# Antibody Fv variants against a benzene dioxygenase ferredoxin

The target was the ferredoxin subunit of the benzene 1,2-dioxygenase system, from the Terrabacteria group.

Target sequence: MIEHPVKVAELSELEPGAAVVIPPEVSGHSGPIALFNTDGGFRAVEDLCTHLGASLAKSRVEGNEVDCWLHHGRFCLDTGKATKYPAREQLATFPVEVRGTAVWLLP

Starting Fv, numbered sequentially along each chain: VH: QVQLVQSGAEVKKPGASVKVSCKAFGYTFTDASIHWVRQAPGQGLEWVGWILAFDGITNYAQKFQGRVTMTRDTSISTAYMELSRLRSDDTAVYYCARNELGKYGFDIWGQGTMVTVSS VL: DIQMTQSPSSVSASVGDRVTIACRASESVYKSLNWYQQRPGKAPQLLIYAASNQASGVPSRFSGSGSGTDFTLTINSLQPEDFATYYCQQIFNSPITFGGGTKLEIK

Modelled complex:
């Protein structure tokens, strides 16, 4: 469980369109979290594609959606909802804020 | 009973192409992807790529990009892998394997197709 | 590419023994790791998925553990039919890669 705000990235370390995996030992979440720098701001979702185990941080982002590199299903980064078959289950999402020069993951 | 049945052994000369078939039985073909994995004699397993049976989208290991083409025919529940410009180090058993969508791992494998490339 | 290193490359053991096989990833794959058994002359068979879950029909003597970079396959009370080569596989990032294999020989 994420119980307190935690710094997860520097703004300078994450280019627009890029993503990074936030480890469980950093976030306090039970699994890895993918942090995306999208045109609409930073977004954070569970990193492992539901049912497949492929990393979404390693996957292609198109607009506000991530396209799983393994099965090409898609998820909305704002809501975690599956938007293209074979994705079906919703991902957990995590609130993020920019504070100064850093990105913070919120409970 | 769920199974994948592959085409028979092939002997080819360097520079030729080979096309291996993989026919699915006992499940809805379009609910899974088909991965291709090869194993040179006495060696380990090497992933070649996969095809999503539903819409034909493919993903190839970079090592094979430009030499491999994967296709499928949903009307006969069959996937194909074609490897071109063969060389002696392509000699291997080629397996097709099912990855059921929404599941981890390759749960059903074909029996393998030996492809021998010799000059 | 994520390199998967297995050890030992071979092991000789007696029926009834407990055997452990190690697999190490060159970078974290979290829990996106599978184990396969390949008997001589046969196709591989899925044993363990997502690091620790037994595949359907797999005897309870097979168990997997680990996360991140270090994983173990354990066979309790070795049986004659367990003579085979065992492979780990990561599915975290493309390309999918396998370990080099561990050959288990029964004395």
């Amino acid at each position: 469980m994420i119980e307190h705000p935690v710094k997860v990235a520097e703004l300078s370390e994450l280019e627009p369109g890029a993503a990074v995996v936030i480890p469980p030992e950093v976030s306090g979440h039970s699994g890895p979290i993918a942090l995306f720098n999208t045109d609409g701001g930073f977004r954070a979702v569970e990193d492992l594609c539901t049912h497949l185990g492929a990393s979404l941080a390693k996957s292609r982002v198109e607009g506000n959606e991530v396209d799983c590199w393994l099965h090409h299903g898609r998820f909305c980064l704002d809501t975690g909802k599956a938007t293209k078959y074979p994705a079906r289950e919703q991902l957990a999402t995590f609130p993020v804020e920019v504070r100064g020069t850093a990105v913070w993951l919120l409970p | 009973q769920v199974q994948l049945v592959q085409s028979g052994a092939e002997v080819k000369k360097p520079g030729a192409s080979v096309k291996v078939s993989c026919k699915a039985f006992g499940y809805t073909f379009t609910d899974a992807s088909i991965h291709w994995v090869r194993q040179a004699p006495g060696q380990g397993l090497e992933w070649v790529g996969w095809i999503l049976a539903f819409d034909g989208i493919t993903n190839y290991a970079q090592k094979f990009q430009g030499r491999v083409t994967m296709t499928r025919d949903t009307s006969i529940s069959t996937a194909y892998m074609e490897l071109s410009r063969l060389r002696s180090d392509d000699t291997a058993v080629y397996y097709c394997a099912r990855n059921e969508l929404g599941k981890y791992g390759f749960d059903i494998w074909g029996q393998g197709t030996m492809v021998t490339v010799s000059s | 590419d994520i390199q998967m290193t297995q050890s030992p490359s071979s092991v000789s053991a007696s029926v009834g023994d407990r055997v452990t096989i190690a697999c190490r990833a060159s970078e974290s794959v979290y829990k996106s790791l599978n184990w396969y058994q390949q008997r001589p002359g046969k196709a591989p068979q899925l044993l363990i998925y997502a690091a620790s879950n037994q595949a359907s029909g797999v005897p309870s003597r097979f168990s997997g553990s680990g996360s991140g970079t270090d994983f173990t396959l354990t066979i309790n009370s070795l049986q004659p039919e367990d003579f085979a080569t065992y492979y780990c596989q990561q599915i975290f990032n493309s390309p999918i890669t396998f370990g080099g294999g561990t050959k288990l020989e029964i004395k």

All structures and outcomes described here were predicted by a model, and binding was never measured.

Mutant 1. Heavy-chain K103H was paired with light-chain S32L. K103 had only grazed target H51 and L52, while S32 lay against target G53 and hydrogen-bonded to its backbone. Computed binding went down sharply, and the starting Fv remained the working design. No reliable pose emerged. Leucine cannot make the serine's hydrogen bond and may have crowded the target backbone, but either change could have been responsible.

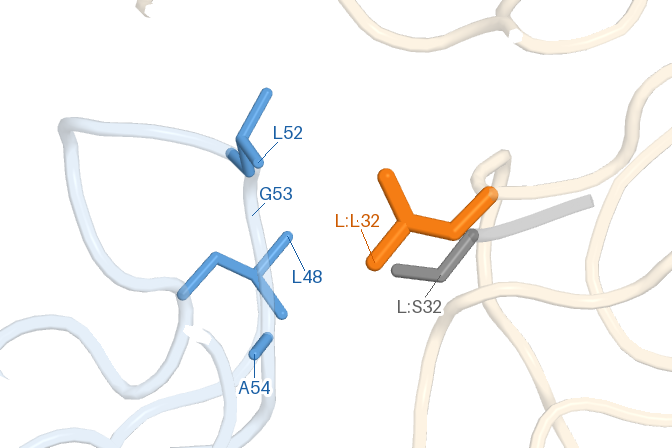
Light-chain S32L beside target L48, L52, G53 and A54, with the old side chain in gray, the new one in orange and target residues in blue. These views use one predicted model apiece and draw its polar contacts as dashes; a bond that most other predictions lack is treated as absent in the text.

Mutant 2. Heavy-chain L101W enlarged a residue that rested on target Y85 and P86, and light-chain S94V altered one that touched target W69. This mutant was expected to be a far weaker binder and was dropped. The model could not place it with confidence. Both changes added bulk at existing contacts, so crowding at either site was plausible.

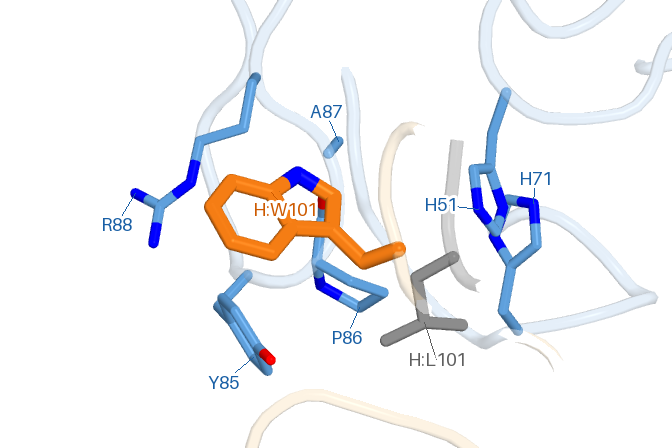
Heavy-chain L101W with target H51, H71, Y85 and P86.

Mutant 3. Heavy-chain Y104Q came with light-chain F92Y. Y104 had covered target H51, L52 and G53, while F92 lay against target L48 and S55 and used its backbone to hydrogen-bond with S55 and W69. Predicted binding was improved, and this became the working design. Q104 touched only L52. Y92 kept the phenylalanine's interactions, reached target D47 and added hydrogen bonds to D47 and S55. A hydroxyl finding polar partners was an appealing explanation, although neither change was tested alone.

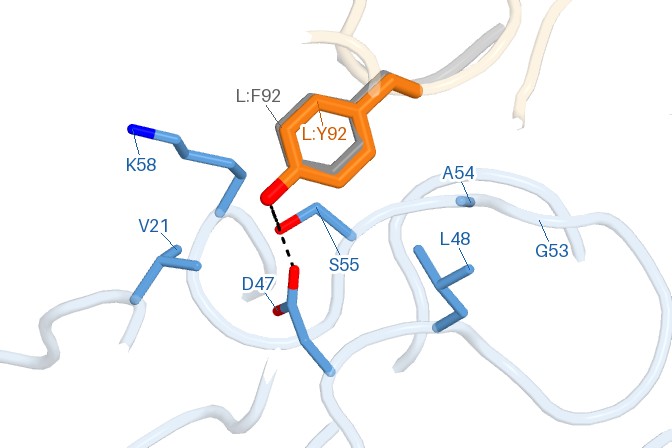
Light-chain F92Y among target D47, L48, A54 and S55.

Mutant 4. Light-chain Y92V and N93F replaced that tyrosine, bonded to target D47 and S55, and its CDR-L3 neighbour, which leaned on target K58. The pair underperformed badly in silico and was set aside. There was no dependable pose to inspect. Valine lacks both the reach and the hydroxyl of tyrosine, and a large ring at position 93 may have added to the cost.

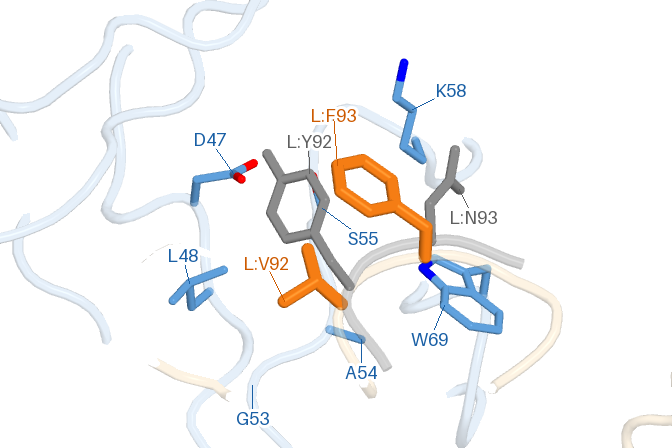
Light-chain Y92V and N93F near target D47, S55, K58 and W69.

Mutant 5. The same light-chain positions, facing target D47, L48, S55 and K58, received polar residues through Y92N and N93K. Predicted binding was greatly reduced, so the working design stood. The binding geometry was uncertain. Asparagine was probably too short to stand in for tyrosine, and the lysine would have brought a positive charge close to that of K58.

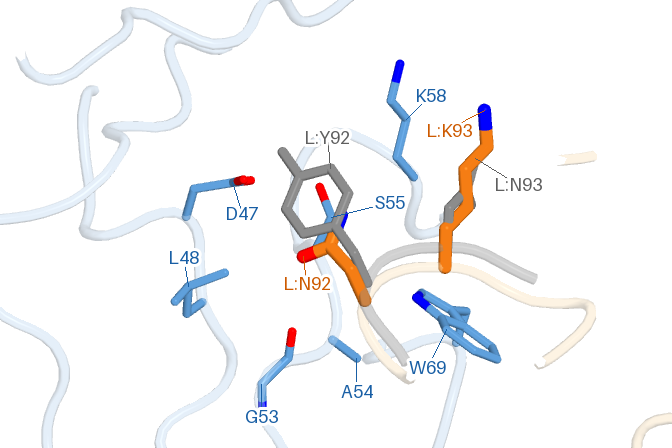
Light-chain Y92N and N93K, overlaid on the working design's pose, with target D47, L48, S55 and K58.

Mutant 6. Light-chain S32V was made alone, at the CDR-L1 serine that hydrogen-bonded to the backbone of target G53. It was predicted to destabilize the complex severely and was not kept. Although no trustworthy pose resulted, the loss could be assigned to this position. Together with mutant 1, it suggested that the close approach to G53 needed a small hydrogen-bonding side chain and left little room for a branched hydrophobic one.

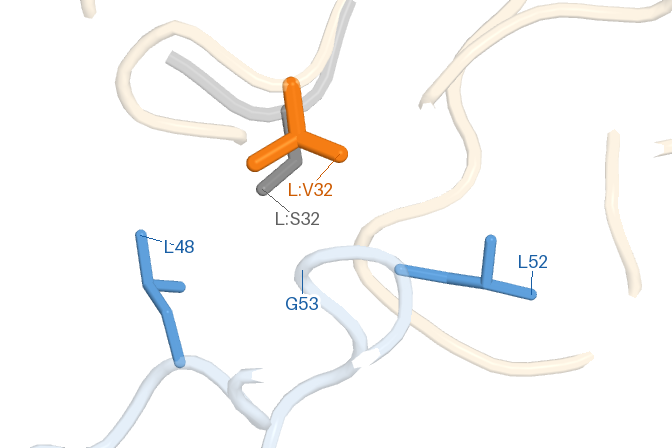
Light-chain S32V next to target L48, L52 and G53.

Mutant 7. Heavy-chain L52I moved the branch point of a CDR-H2 side chain that touched target P86. Predicted binding was essentially unchanged, and leucine stayed. The isoleucine contacted target H71 instead, while heavy-chain W50 lost its own contact with H71. The rearranged packing appeared to be worth about as much as the original.

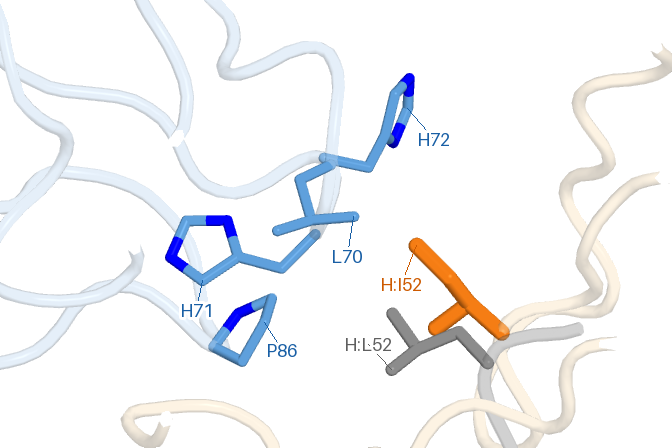
Heavy-chain L52I with target L70, H71, H72 and P86.

Mutant 8. Light-chain N93D put a negative charge on the residue lying against target K58. Computed binding held about level, and the working design was left as it was. D93 kept the contact and formed a salt bridge with K58, as did light-chain E27. Salt bridges at a protein surface often do little more than repay the cost of shedding water, which may have been the case here.

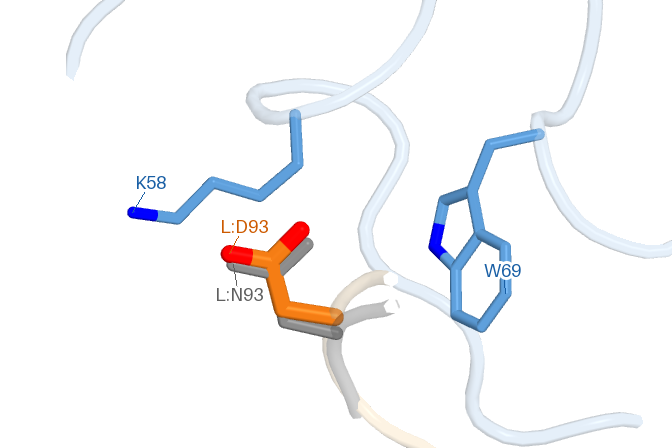
Light-chain N93D beside target K58 and W69.

Mutant 9. Light-chain Y30V and Y92N removed two aromatic rings. Y30 had spanned target V21, P24 and P32, and Y92 had engaged target D47, L48 and S55. Computed binding fell steeply, and both tyrosines were retained. The model settled on no convincing arrangement. Shorter side chains probably gave up packing on both patches, though the share of each was unknown.

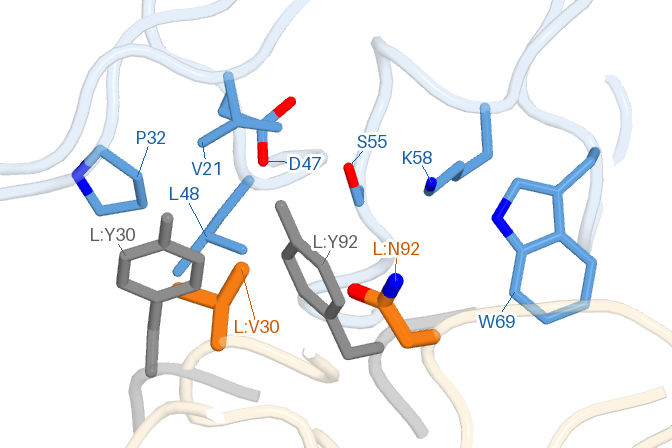
Light-chain Y30V and Y92N with target V21, P32, D47, L48 and S55.

Mutant 10. Heavy-chain L101I reshaped the leucine on target Y85 and P86, and light-chain Y30T shortened the residue on target V21, P24 and P32. The mutant was expected to be a weaker binder and was not adopted. I101 held only P86, and T30 only P32. Heavy-chain W50 also lost a hydrogen bond to the target L70 backbone and light-chain Y92 its packing against D47, although heavy-chain Q104 gained contact with G53. Thinner coverage of the two hydrophobic patches was the likely cause.

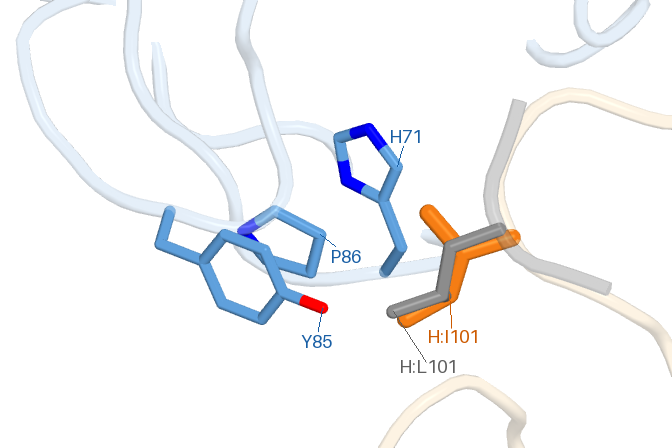
Heavy-chain L101I near target H71, Y85 and P86.

Mutant 11. Light-chain Y30F took the hydroxyl off the ring over target V21, P24 and P32, while light-chain Y92S removed the ring beside target D47, L48 and S55. The combination underperformed by a wide margin in silico and was discarded. F30 lay against target P24, G31, P32 and L48. S92 preserved the backbone's hydrogen bonds to S55 and W69 but none of the tyrosine's side-chain contacts, suggesting that backbone pairing was not enough at this position.

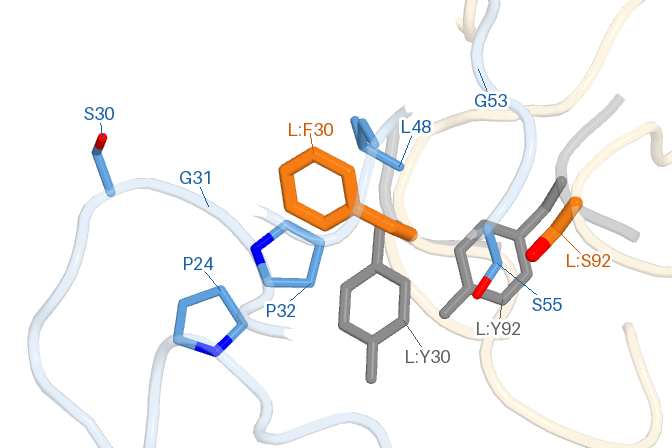
Light-chain Y30F and Y92S among target P24, G31, P32, L48 and S55.

Mutant 12. Heavy-chain I57D and light-chain N93D placed acids at positions that had touched target H72 and K58, respectively. Computed binding went up, and both changes entered the working design. D57 stayed against H72, hydrogen-bonded to it and formed a salt bridge with target K84, while D93 paired with K58. Because N93D alone had been neutral, the gain probably depended on I57D, whose carboxylate could engage a histidine and a lysine in ways isoleucine could not.

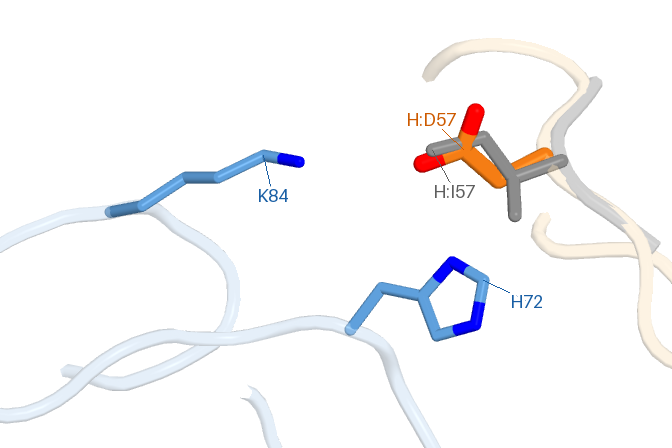
Heavy-chain I57D with target H72 and K84.

Mutant 13. Heavy-chain D57L removed the acid that met target H72 and K84, and light-chain Y92A cut back the tyrosine on target D47, L48 and S55. These changes were predicted to destabilize the complex strongly, and neither was kept. No credible pose was obtained. Neither new side chain could hydrogen-bond, so polar contacts were presumably lost on both chains, along with the packing of the ring.

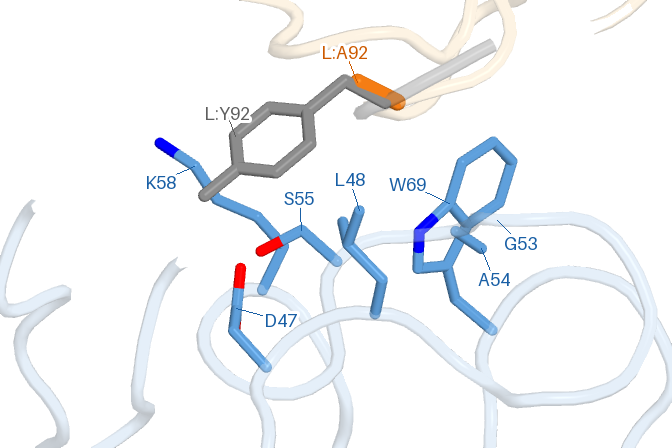
Light-chain Y92A near target D47, L48, S55 and W69.

Mutant 14. Heavy-chain G102D added a side chain to a CDR-H3 glycine that, in the working design, only brushed target H51 and L52. The mutant outperformed that design in silico and replaced it. D102 packed against H51, while the salt bridge between light-chain D93 and target K58 disappeared. The aspartate probably filled unused space beside the histidine, a reasonable neighbour for a carboxylate, and replacing glycine may also have stiffened the loop.

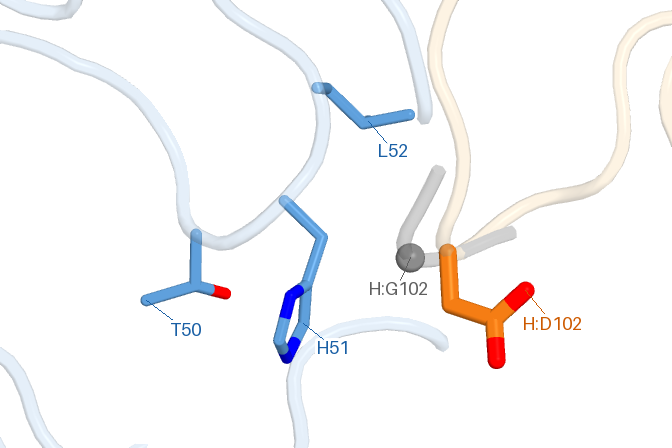
Heavy-chain G102D beside target T50, H51 and L52.

Mutant 15. Light-chain V29I was combined with light-chain I91F. V29 had made no consistent contact with the target, and I91 had only skimmed target L52, G53, A54 and W69. Predicted binding was reduced, and the pair was rejected. F91 pressed on G53, heavy-chain Q104 hydrogen-bonded to the target L52 backbone, and light-chain D93 regained its salt bridge. However, light-chain S32 and Y30 lost their packing against G53 and V21, respectively, and heavy-chain L52 left target P86. The larger ring may have displaced its neighbours, though an effect of V29I could not be excluded.

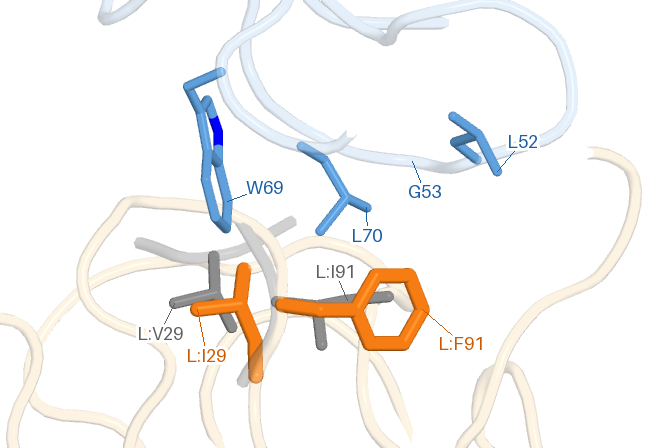
Light-chain V29I and I91F with target L52, G53, W69 and L70.

Mutant 16. Light-chain Y30F was tested alone at the contact with target V21, P24 and P32. It made no appreciable difference to computed binding, and tyrosine stayed. F30 held the same patch and also touched target P23, so the ring seemed to matter more than the hydroxyl on this nonpolar surface. The result also pointed to light-chain Y92S as the main liability in mutant 11, although the background had since changed.

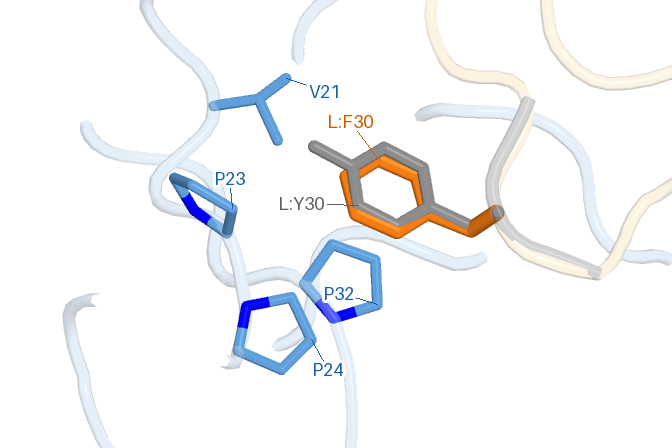
Light-chain Y30F with target V21, P23, P24 and P32.

Mutant 17. Heavy-chain F54Y added a hydroxyl to the ring against target Y85, and heavy-chain Q104R put a long, positively charged side chain at the contact with target L52. This was expected to be a much weaker binder and went no further. Both new residues kept those partners, while heavy-chain W50 lost a hydrogen bond to the target W69 backbone. The contacts did not explain so large a drop or show which change caused it.

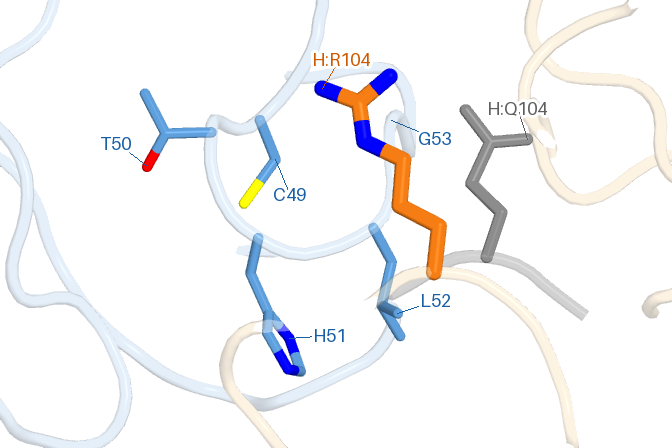
Heavy-chain Q104R near target T50, H51, L52 and G53.

Mutant 18. Heavy-chain E100L and light-chain I91N altered two residues in only glancing contact, E100 with target L52 and I91 with target L52, G53, A54 and W69. The mutant performed on a par with the working design in silico and was not taken up. L100 remained marginal, whereas N91 hydrogen-bonded to the L52 backbone and touched target L70. Light-chain D93 recovered its salt bridge with K58, but light-chain Y30 lost target V21, so gains and losses may have cancelled.

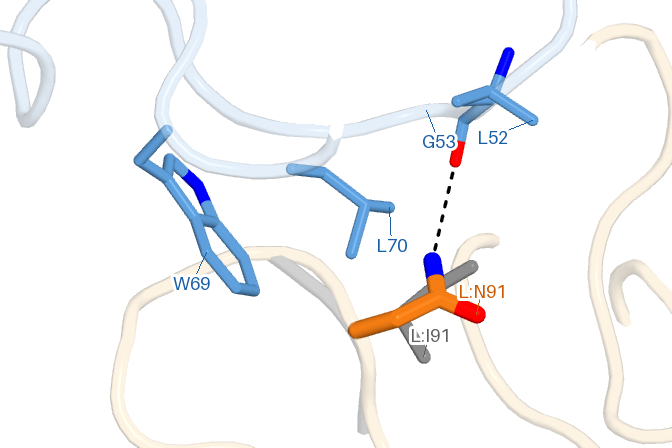
Light-chain I91N among target L52, G53, W69 and L70.

The best design overall was mutant 14, which was predicted to bind far better than the starting Fv and had a confidently modelled interface. It carried heavy-chain I57D, G102D and Y104Q with light-chain F92Y and N93D.

Final sequence: VH: QVQLVQSGAEVKKPGASVKVSCKAFGYTFTDASIHWVRQAPGQGLEWVGWILAFDGDTNYAQKFQGRVTMTRDTSISTAYMELSRLRSDDTAVYYCARNELDKQGFDIWGQGTMVTVSS VL: DIQMTQSPSSVSASVGDRVTIACRASESVYKSLNWYQQRPGKAPQLLIYAASNQASGVPSRFSGSGSGTDFTLTINSLQPEDFATYYCQQIYDSPITFGGGTKLEIK

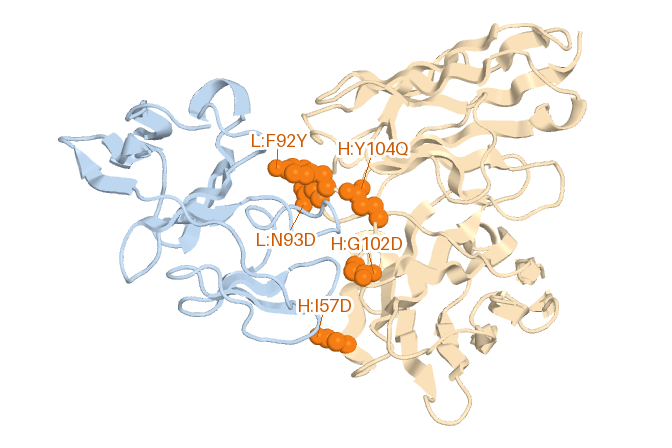
The whole final complex, with the target in pale blue, the binder in pale orange and side chains that differ from the start as orange spheres.

On the light chain, the predictions favored tyrosine at position 92, packed against target L48 and S55 and hydrogen-bonded to D47. They also favored serine at 32 against the target G53 backbone, and an aromatic ring at 30, tyrosine or phenylalanine, over target V21, P24 and P32. Position 93 accepted asparagine or aspartate, and its salt bridge to target K58 was a poor guide to the outcome.

On the heavy chain, they favored aspartates beside target histidines, at 57 for H72 and at 102 for H51. Around these, L52, F54 and L101 provided hydrophobic cover for target Y85 and P86, while W50 and N59, neither of which was varied, hydrogen-bonded to the target W69 backbone. Glutamine at 104 was compatible with improved predicted binding, but its own contribution was never isolated.

The clearest things to avoid were a branched hydrophobic residue at light-chain 32 and a small one at light-chain 92, where every mutant that lost the ring fared far worse in silico, albeit always with a second change. Shortening light-chain 30, enlarging light-chain 91, replacing heavy-chain L101, and combining heavy-chain F54Y with Q104R also accompanied lower predicted binding, though each was seen only in mutants with two changes.